# Mutating a nanobody against a Weissella universal stress protein

The starting design was a nanobody modelled against a universal stress protein from Weissella, sitting across a helix, a strand and nearby loops. All structures and outcomes here are a model's predictions, plausible but never checked by experiment.

Target: MYKHILVPVDGSDISKHIFDQAVEIGQYLNIDKMTLLYVYEEHVISTPDHGVIYDVNRRDLSMESAKKKLEELKATTKADFTIETVVVEGDPRSLIGEKYPEDEGVDLIVMGATGKGNLERLLLGSVAQHVAKHAEVDTFLVR

Starting nanobody: DVQLQASGGGSVQAGGSLRLSCVASQNIFSNSISGWYRQVPGSQRERVALIFKELTSYAGSVEGRFTISRDNAKNSIYLQMNNLKPEDSAVYYCRAVGGSEYWGQGTQVTVSS

This is the structural model for those sequences.
């Protein structure tokens, strides 16, 4: 029985499609909660002198802007269950596939099969490949 | 009271094919997330393939080789398994999840090198 669906999104144009498919699944299954998750990746630059420097210029969105985008996406639909929006900093592969589901009691992951901006994707994106291979929680990939 | 009956397992050589069937006692597959899981003794069951309406999803290890399908008129789902490998050897279980969760009894697949 599924009660909590995790929906990782990356802010690309296909996020709405993925979310709509997840909502349909959640309503059909009578779930309790859905979590829209945006994982903000840190990017670091190695230098000969110091090793690792935090690359603030690679941030596509601030945490506040990412949260606002998730709230806008949430507002595009009505559901019979709680939808929450969450922004987390870290590695999307381990967070989505392992840590967040374990920590928060996720029963099902519904996510896109391909990475950002790819129109003709027959290949799994790197996050989707990792999650499909390593997550103990059931995963439904949307194309 | 819904029952799922899995069948179609057997022994084949590597490179071979098998088709698994799962028949439900009632029409539940049109209204559920349904699919196939597999288990090797001493391990947890792992997801192989899922189907929901027209959407399908596959584990990376079987994508391109396995195909899930549903026939609502026969209250059945199927798993066509092509280019089988020894690593595919397991007991295969069908599952349907909607308002309730149902499991089949399993069918053994053995792939020899």
């Amino acid at each position: 029985m599924y009660k909590h669906i995790l929906v990782p999104v990356d802010g690309s144009d296909i996020s709405k499609h993925i979310f709509d498919q997840a909502v349909e699944i959640g309503q059909y299954l009578n779930i309790d909660k859905m979590t829209l998750l945006y994982v903000y990746e840190e990017h670091v630059i190695s230098t000969p002198d110091h090793g690792v420097i935090y690359d603030v210029n690679r941030r596509d969105l601030s945490m506040e802007s990412a949260k606002k985008k998730l709230e806008e996406l949430k507002a595009t639909t009505k559901a019979d269950f709680t939808i929450e929006t969450v922004v987390v900093e870290g590695d999307p592969r381990s967070l989505i596939g392992e840590k967040y589901p374990e920590d928060e009691g996720v029963d099902l992951i519904v996510m896109g099969a391909t990475g950002k901006g790819n129109l003709e994707r027959l290949l799994l994106g790197s996050v989707a490949q990792h999650v499909a291979k390593h997550a103990e929680v059931d995963t439904f990939l949307v194309r | 009271d819904v029952q799922l009956q899995a069948s179609g397992g057997g022994s084949v050589q590597a490179g071979g094919s098998l088709r698994l069937s799962c028949v439900a006692s009632q029409n539940i597959f049109s209204n559920s997330i349904s699919g196939w899981y597999r288990q090797v003794p001493g391990s947890q069951r792992e997801r192989v393939a899922l189907i929901f309406k027209e959407l399908t999803s596959y584990a990376g290890s079987v994508e391109g080789r396995f195909t899930i399908s549903r026939d609502n008129a026969k209250n059945s789902i199927y798993l066509q398994m092509n280019n089988l490998k020894p690593e595919d050897s397991a007991v295969y279980y069908c599952r349907a999840v909607g308002g309730s969760e149902y499991w089949g009894q399993g069918t053994q697949v053995t792939v020899s090198s």

Numbering runs sequentially along each chain, not by an antibody scheme. The nanobody's CDR2 held the middle: L50, F52, L55 and S57 surrounded target F140, while K53 paired with target E24. CDR1 lay against target helix residues Y28 and L29, and CDR3 reached target Y2 and D138.

## Round 1: L55->V/R95->H/V97->M

These mutations were predicted to be harmful. Binder L55 had rested on target Q21 and F140, and V97 on target Y2, while R95 hydrogen-bonded to that tyrosine and formed a salt bridge with target D138. Histidine is shorter and mostly neutral, but the variant had no reliable placement to show which change mattered.

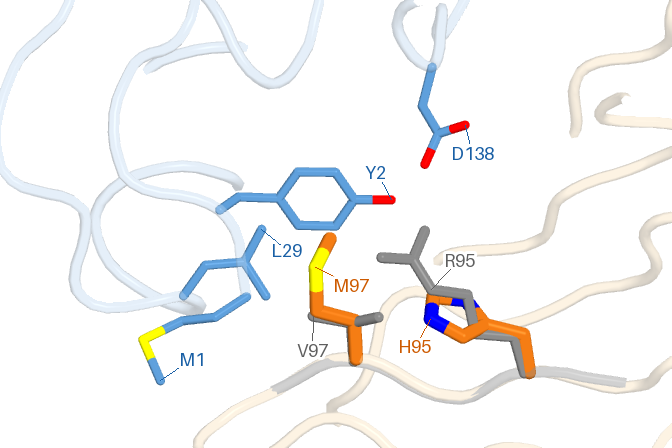
V97->M and R95->H overlaid on the earlier pose near target M1, Y2, L29 and D138, with old side chains gray, new ones orange and target residues blue. In every panel, a dashed line is a polar contact in that particular model; some don't hold up in repeat predictions, and the text doesn't count them.

## Round 2: R95->L/G98->W

The pair was predicted to destabilize the complex, and no convincing pose emerged. Leucine could not replace arginine's polar links to target Y2 and D138. Tryptophan may also have crowded the spot where glycine had grazed target L29.

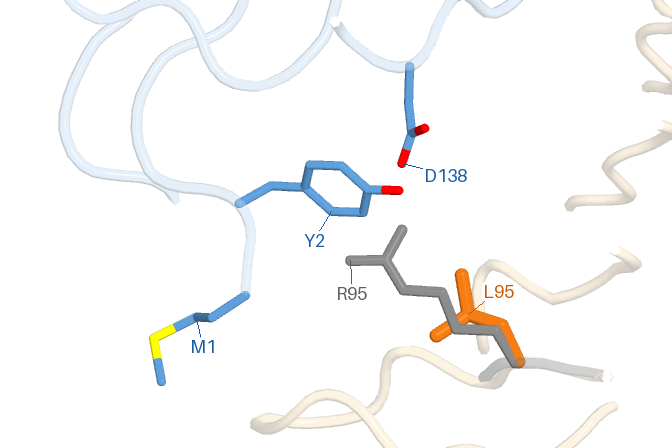
R95->L overlaid on the earlier pose near target M1, Y2 and D138.

## Round 3: F52->L/S57->R

This combination was predicted to be harmless but no improvement, so it was not kept. Binder L52 retained phenylalanine's contacts with target I25, Y28 and F140 and added target L29. Binder R57 lay against target A132 and T139, giving up serine's contact with target F140 and its hydrogen bond to the target L141 backbone. Gains and losses may have cancelled.

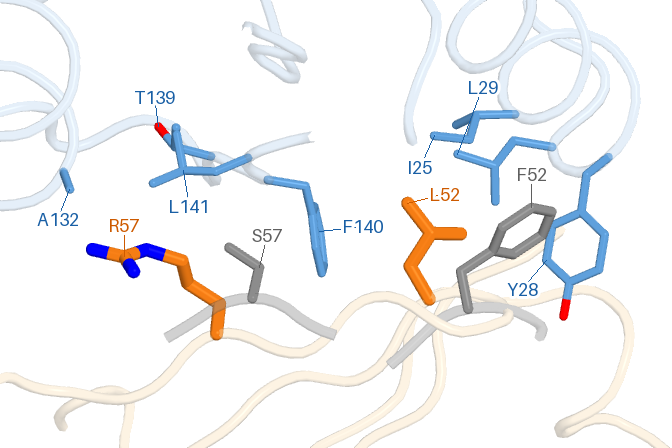
F52->L and S57->R among target I25, Y28, L29, A132, T139, F140 and L141.

## Round 4: N31->D/I33->S

A harmful effect was predicted here, with no dependable pose. Binder N31 had packed and hydrogen-bonded against target Y28, and I33 had touched target L29. Adding charge while removing a hydrophobic side chain probably suited this greasy stretch of helix poorly.

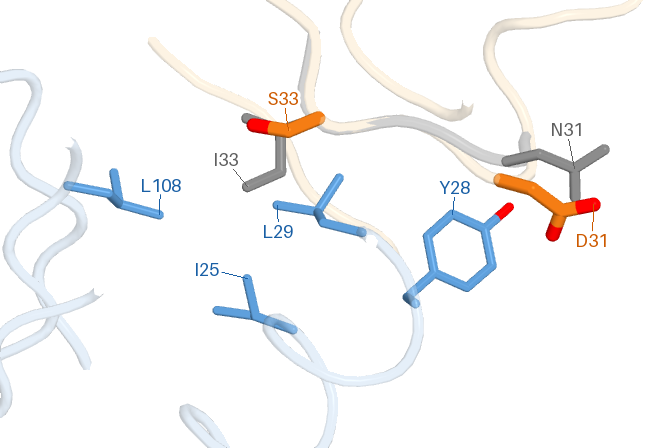
I33->S and N31->D overlaid on the earlier pose near target I25, Y28, L29 and L108.

## Round 5: N31->G/F52->L/S57->A

Together these were predicted to stabilize the complex greatly, and the variant became the working design. Binder G31 kept the backbone hydrogen bond to target Y28, L52 again reached target L29, and A57 stayed on target F140 without serine's hydrogen bond. Elsewhere, binder I33 gained target L108 and R47 bonded to the target E136 backbone, while binder Y37 and R95 lost their polar links.

Those links were evidently dispensable in this setting, perhaps because smaller side chains let the hydrophobic faces fit more closely. Since round 3 also contained L52, the difference pointed to positions 31 and 57, possibly acting with the leucine.

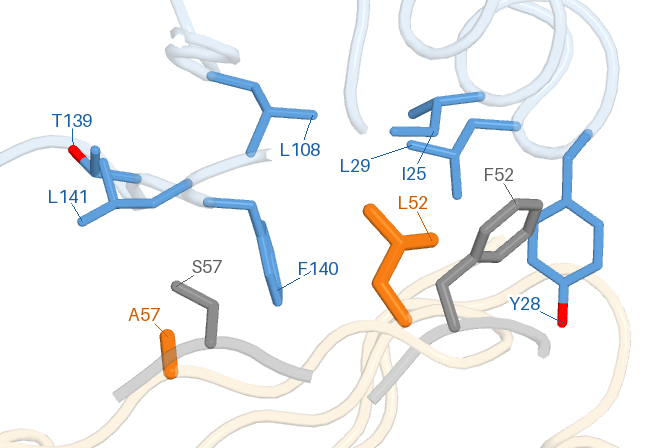
F52->L and S57->A among target I25, Y28, L29, L108, T139, F140 and L141.

## Round 6: S32->L/A57->M

Against the new working design, this was predicted to be very harmful. Binder S32 had only skimmed target Y28 and L29, while A57 sat on target F140. The larger replacements may have lacked room, though the pose was too uncertain to tell.

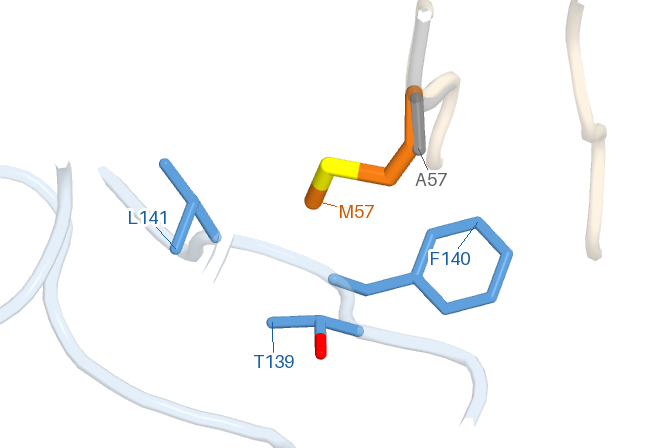
A57->M overlaid on the earlier pose near target T139, F140 and L141.

## Round 7: L52->G/V97->L

Severe destabilization was predicted, and the nanobody found no settled position. Glycine removed the side chain bridging target I25, Y28, L29 and F140, plausibly leaving a central cavity. Enlarging binder V97, which had rested on target M1 and Y2, could also have contributed.

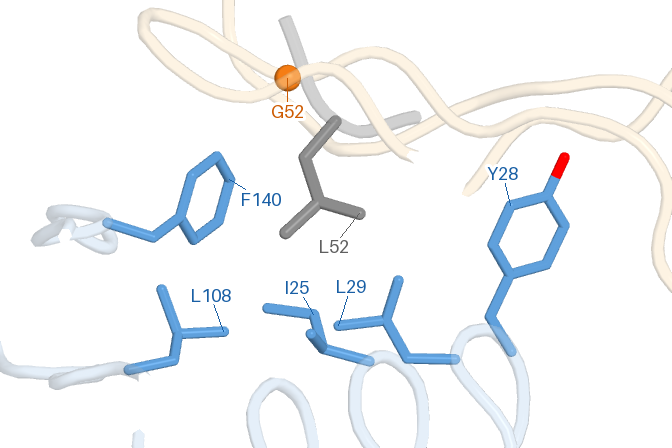
L52->G among target I25, Y28, L29, L108 and F140.

## Round 8: K53->L/V97->G

These two were predicted to be strongly harmful. Binder K53 had formed a salt bridge with target E24 and leaned on target Y28, while V97 covered target M1 and Y2. The charge and the valine's packing went together, and without a trustworthy pose neither could be singled out.

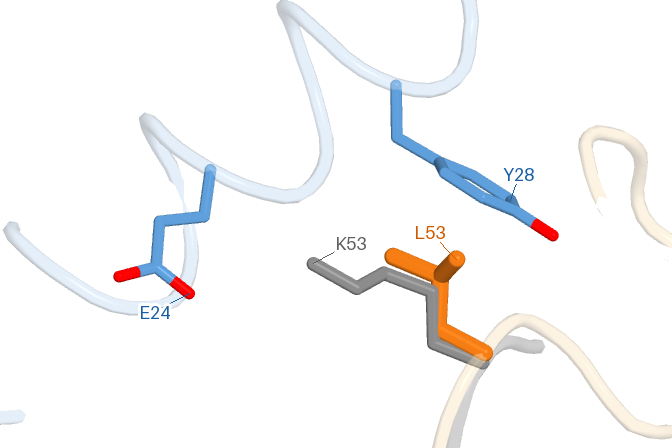
K53->L overlaid on the earlier pose near target E24 and Y28.

## Round 9: F29->R/K53->L

The mutations were predicted to destabilize the complex sharply, leaving its arrangement unresolved. Binder F29 had only brushed target Y28, so its contacts explained little, though arginine might have disturbed CDR1's shape. Leucine again removed the charge facing target E24, but its own effect remained unknown.

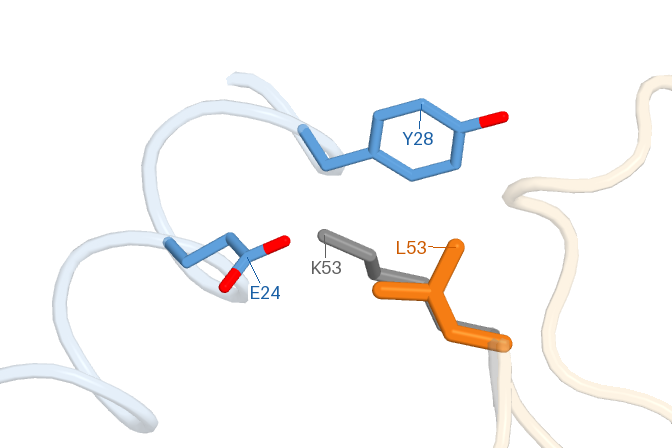
K53->L beside target E24 and Y28.

## Round 10: L52->Y/A57->G

This pairing was predicted to be highly harmful. Binder Y52 kept target I25 and F140 but lost target Y28 and L29, and G57 scarcely reached the strand. Binder I33 also lost target L108. New hydrogen bonds from binder Y37 to target D138 and binder G60 to target A132 did not compensate, suggesting that snug central packing mattered more.

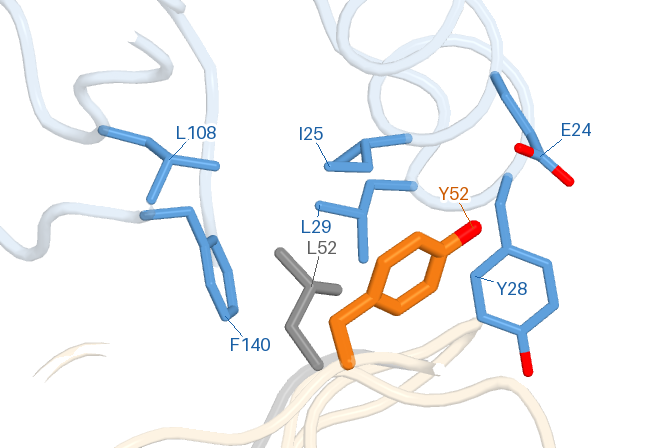
L52->Y among target E24, I25, Y28, L29, L108 and F140.

## Round 11: G31->D/L50->W

A large destabilizing effect was predicted, with no credible pose. Binder L50 had fitted against target D138 and F140, where tryptophan may have been too bulky. Aspartate could also have constrained the backbone through which binder G31 bonded to target Y28.

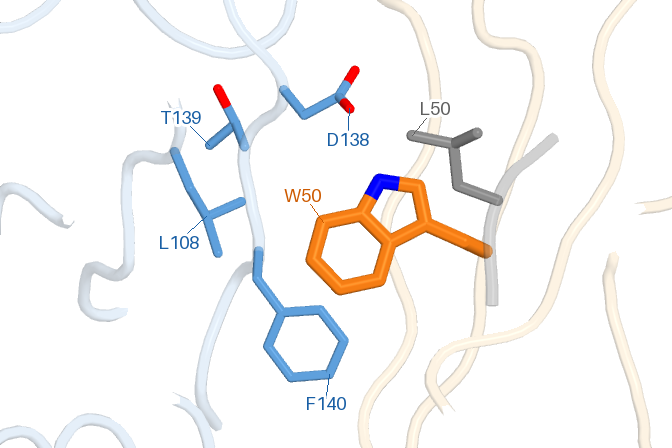
L50->W beside target L108, D138, T139 and F140.

## Round 12: K53->Q/E101->D

These substitutions were predicted to be very harmful, and the placement became uncertain. Glutamine could not preserve the salt bridge to target E24 and offered little hydrophobic surface in exchange. Binder E101 had no consistent target contact, making position 53 the likelier cause, although an effect on CDR3's shape remained possible.

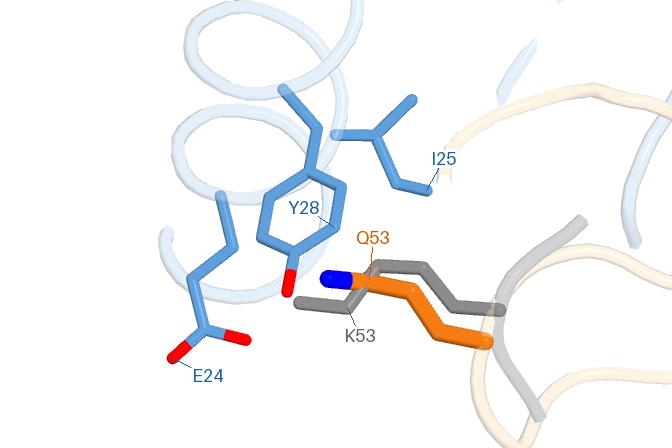
K53->Q beside target E24, I25 and Y28.

## Round 13: R95->Y/V97->S

The complex was predicted to be greatly destabilized, with no clear pose. By now binder R95 only grazed target Y2 and D138, so there was no salt bridge to lose. Serine may have covered target M1 and Y2 less well than valine, or the new tyrosine may have fitted poorly.

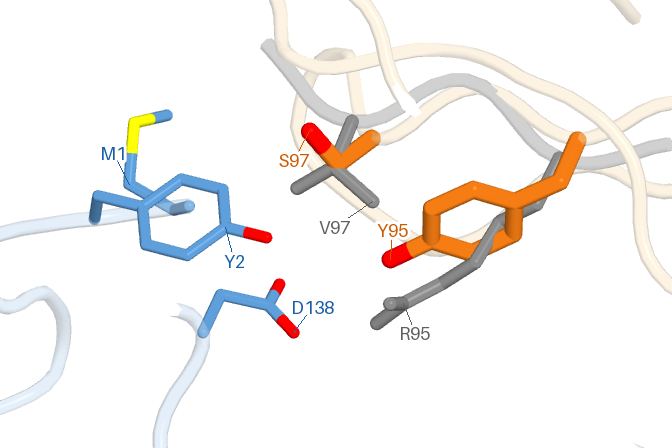
V97->S and R95->Y near target M1, Y2 and D138.

## Round 14: K53->L/G99->H

This pair was predicted to be helpful, and both mutations entered the working design. Binder L53 traded the salt bridge for packing along target E24, I25 and Y28, plausibly extending the hydrophobic patch beside binder L52. Binder H99 made only glancing contact with target M1 and N30.

The same leucine had appeared in rounds 8 and 9 with different partners. Either those partners caused the damage or histidine helped in a way its contacts did not reveal. A losing combination had not condemned each of its mutations.

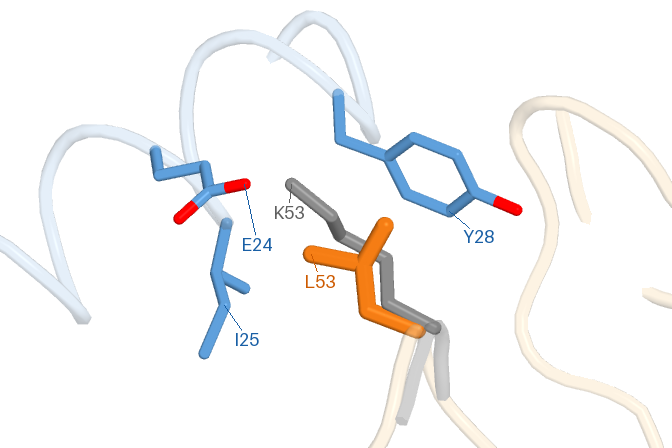
K53->L beside target E24, I25 and Y28.

## Round 15: F29->L/V97->N

Predicted to stabilize the complex, these mutations were also carried forward. Binder N97 stayed against target Y2 and added a hydrogen bond to the target M1 backbone. Binder L29 kept the backbone bond to target Y28 that phenylalanine had by then formed, and binder R47 gained one to the target A135 backbone. Asparagine's amide seemed well matched to the target's N-terminus, though neither mutation was tested alone.

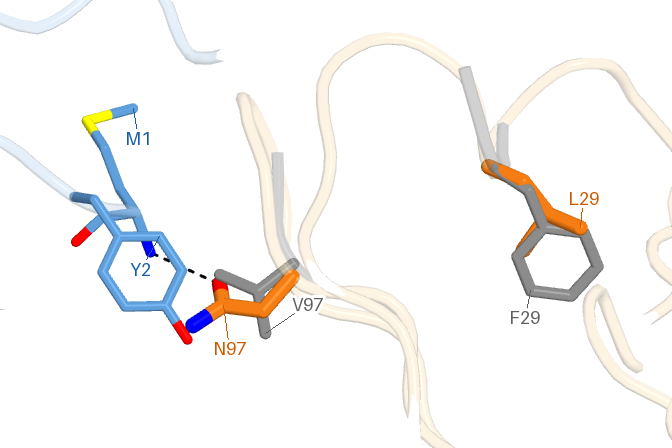
V97->N and F29->L, with target M1 and Y2.

## Round 16: L53->F/L55->M/G98->Y

The trio was predicted to be severely harmful. Binder L53 had lined the target helix, L55 had touched target F140, and G98 had lain just within reach of target M1 and Y2. Two new aromatic rings may have overfilled the interface, but no reliable pose confirmed that.

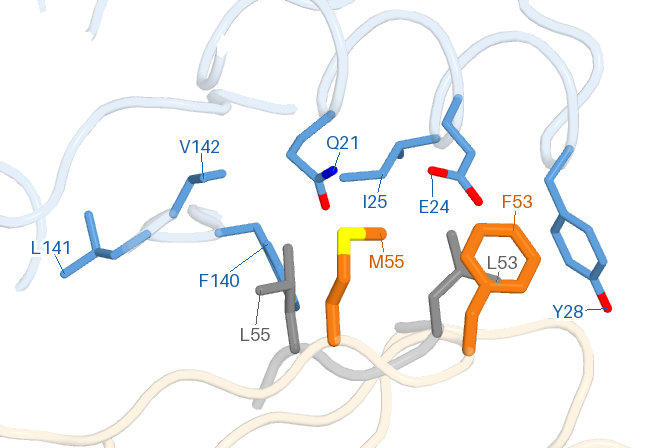
L55->M and L53->F near target Q21, E24, I25, Y28, F140, L141 and V142.

## Round 17: L53->Q/N97->F

Strong destabilization was predicted, and the nanobody could not be placed with confidence. Glutamine put a polar group where leucine had met target I25 and Y28. Phenylalanine added bulk and lacked asparagine's amide for bonding to target M1. Either change could have been responsible.

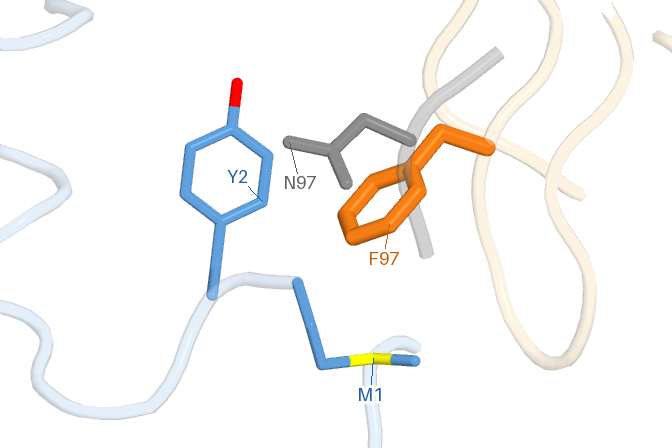
N97->F near target M1 and Y2.

## The resulting design and what this target wants

The best design came from round 15 and carried F29->L/N31->G/F52->L/K53->L/S57->A/V97->N/G99->H. Its complex was predicted to be far more stable than the starting one, with a confidently modelled interface.

Final nanobody: DVQLQASGGGSVQAGGSLRLSCVASQNILSGSISGWYRQVPGSQRERVALILLELTAYAGSVEGRFTISRDNAKNSIYLQMNNLKPEDSAVYYCRANGHSEYWGQGTQVTVSS

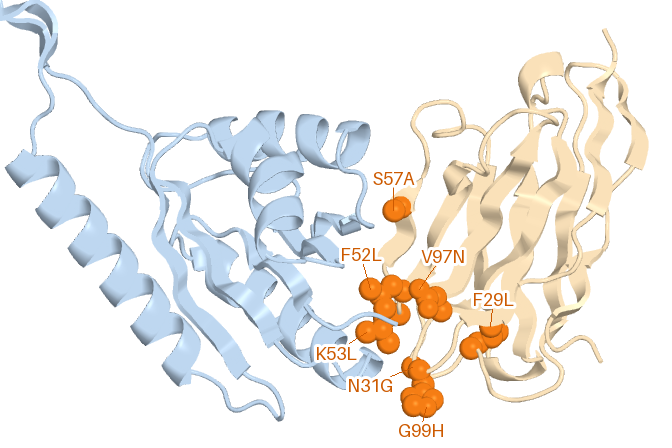
The whole final complex, with the target pale blue, the binder pale orange and side chains that differ from the start as orange spheres.

The predictions favored a compact hydrophobic surface over target I25, Y28, L29 and F140. The binder supplied it with I33, leucines at 50, 52, 53 and 55, and a small alanine at 57, with L52 bridging helix and strand.

Around that center, they favored hydrogen bonds involving backbone atoms. The main chain of binder L29 and G31 held target Y28, and binder N97 bonded to the target M1 backbone. Binder R47 reached the backbone of target A135 and E136 and also formed a salt bridge with target D138.

They disfavored combinations that put bulkier side chains at binder positions 50, 52, 53 or 98, stripped 52, 57 or 97 to glycine, or placed aspartate at 31, serine at 33, glutamine at 53 or methionine at 57. Every round changed several residues, so these preferences are best read in the context of their partners.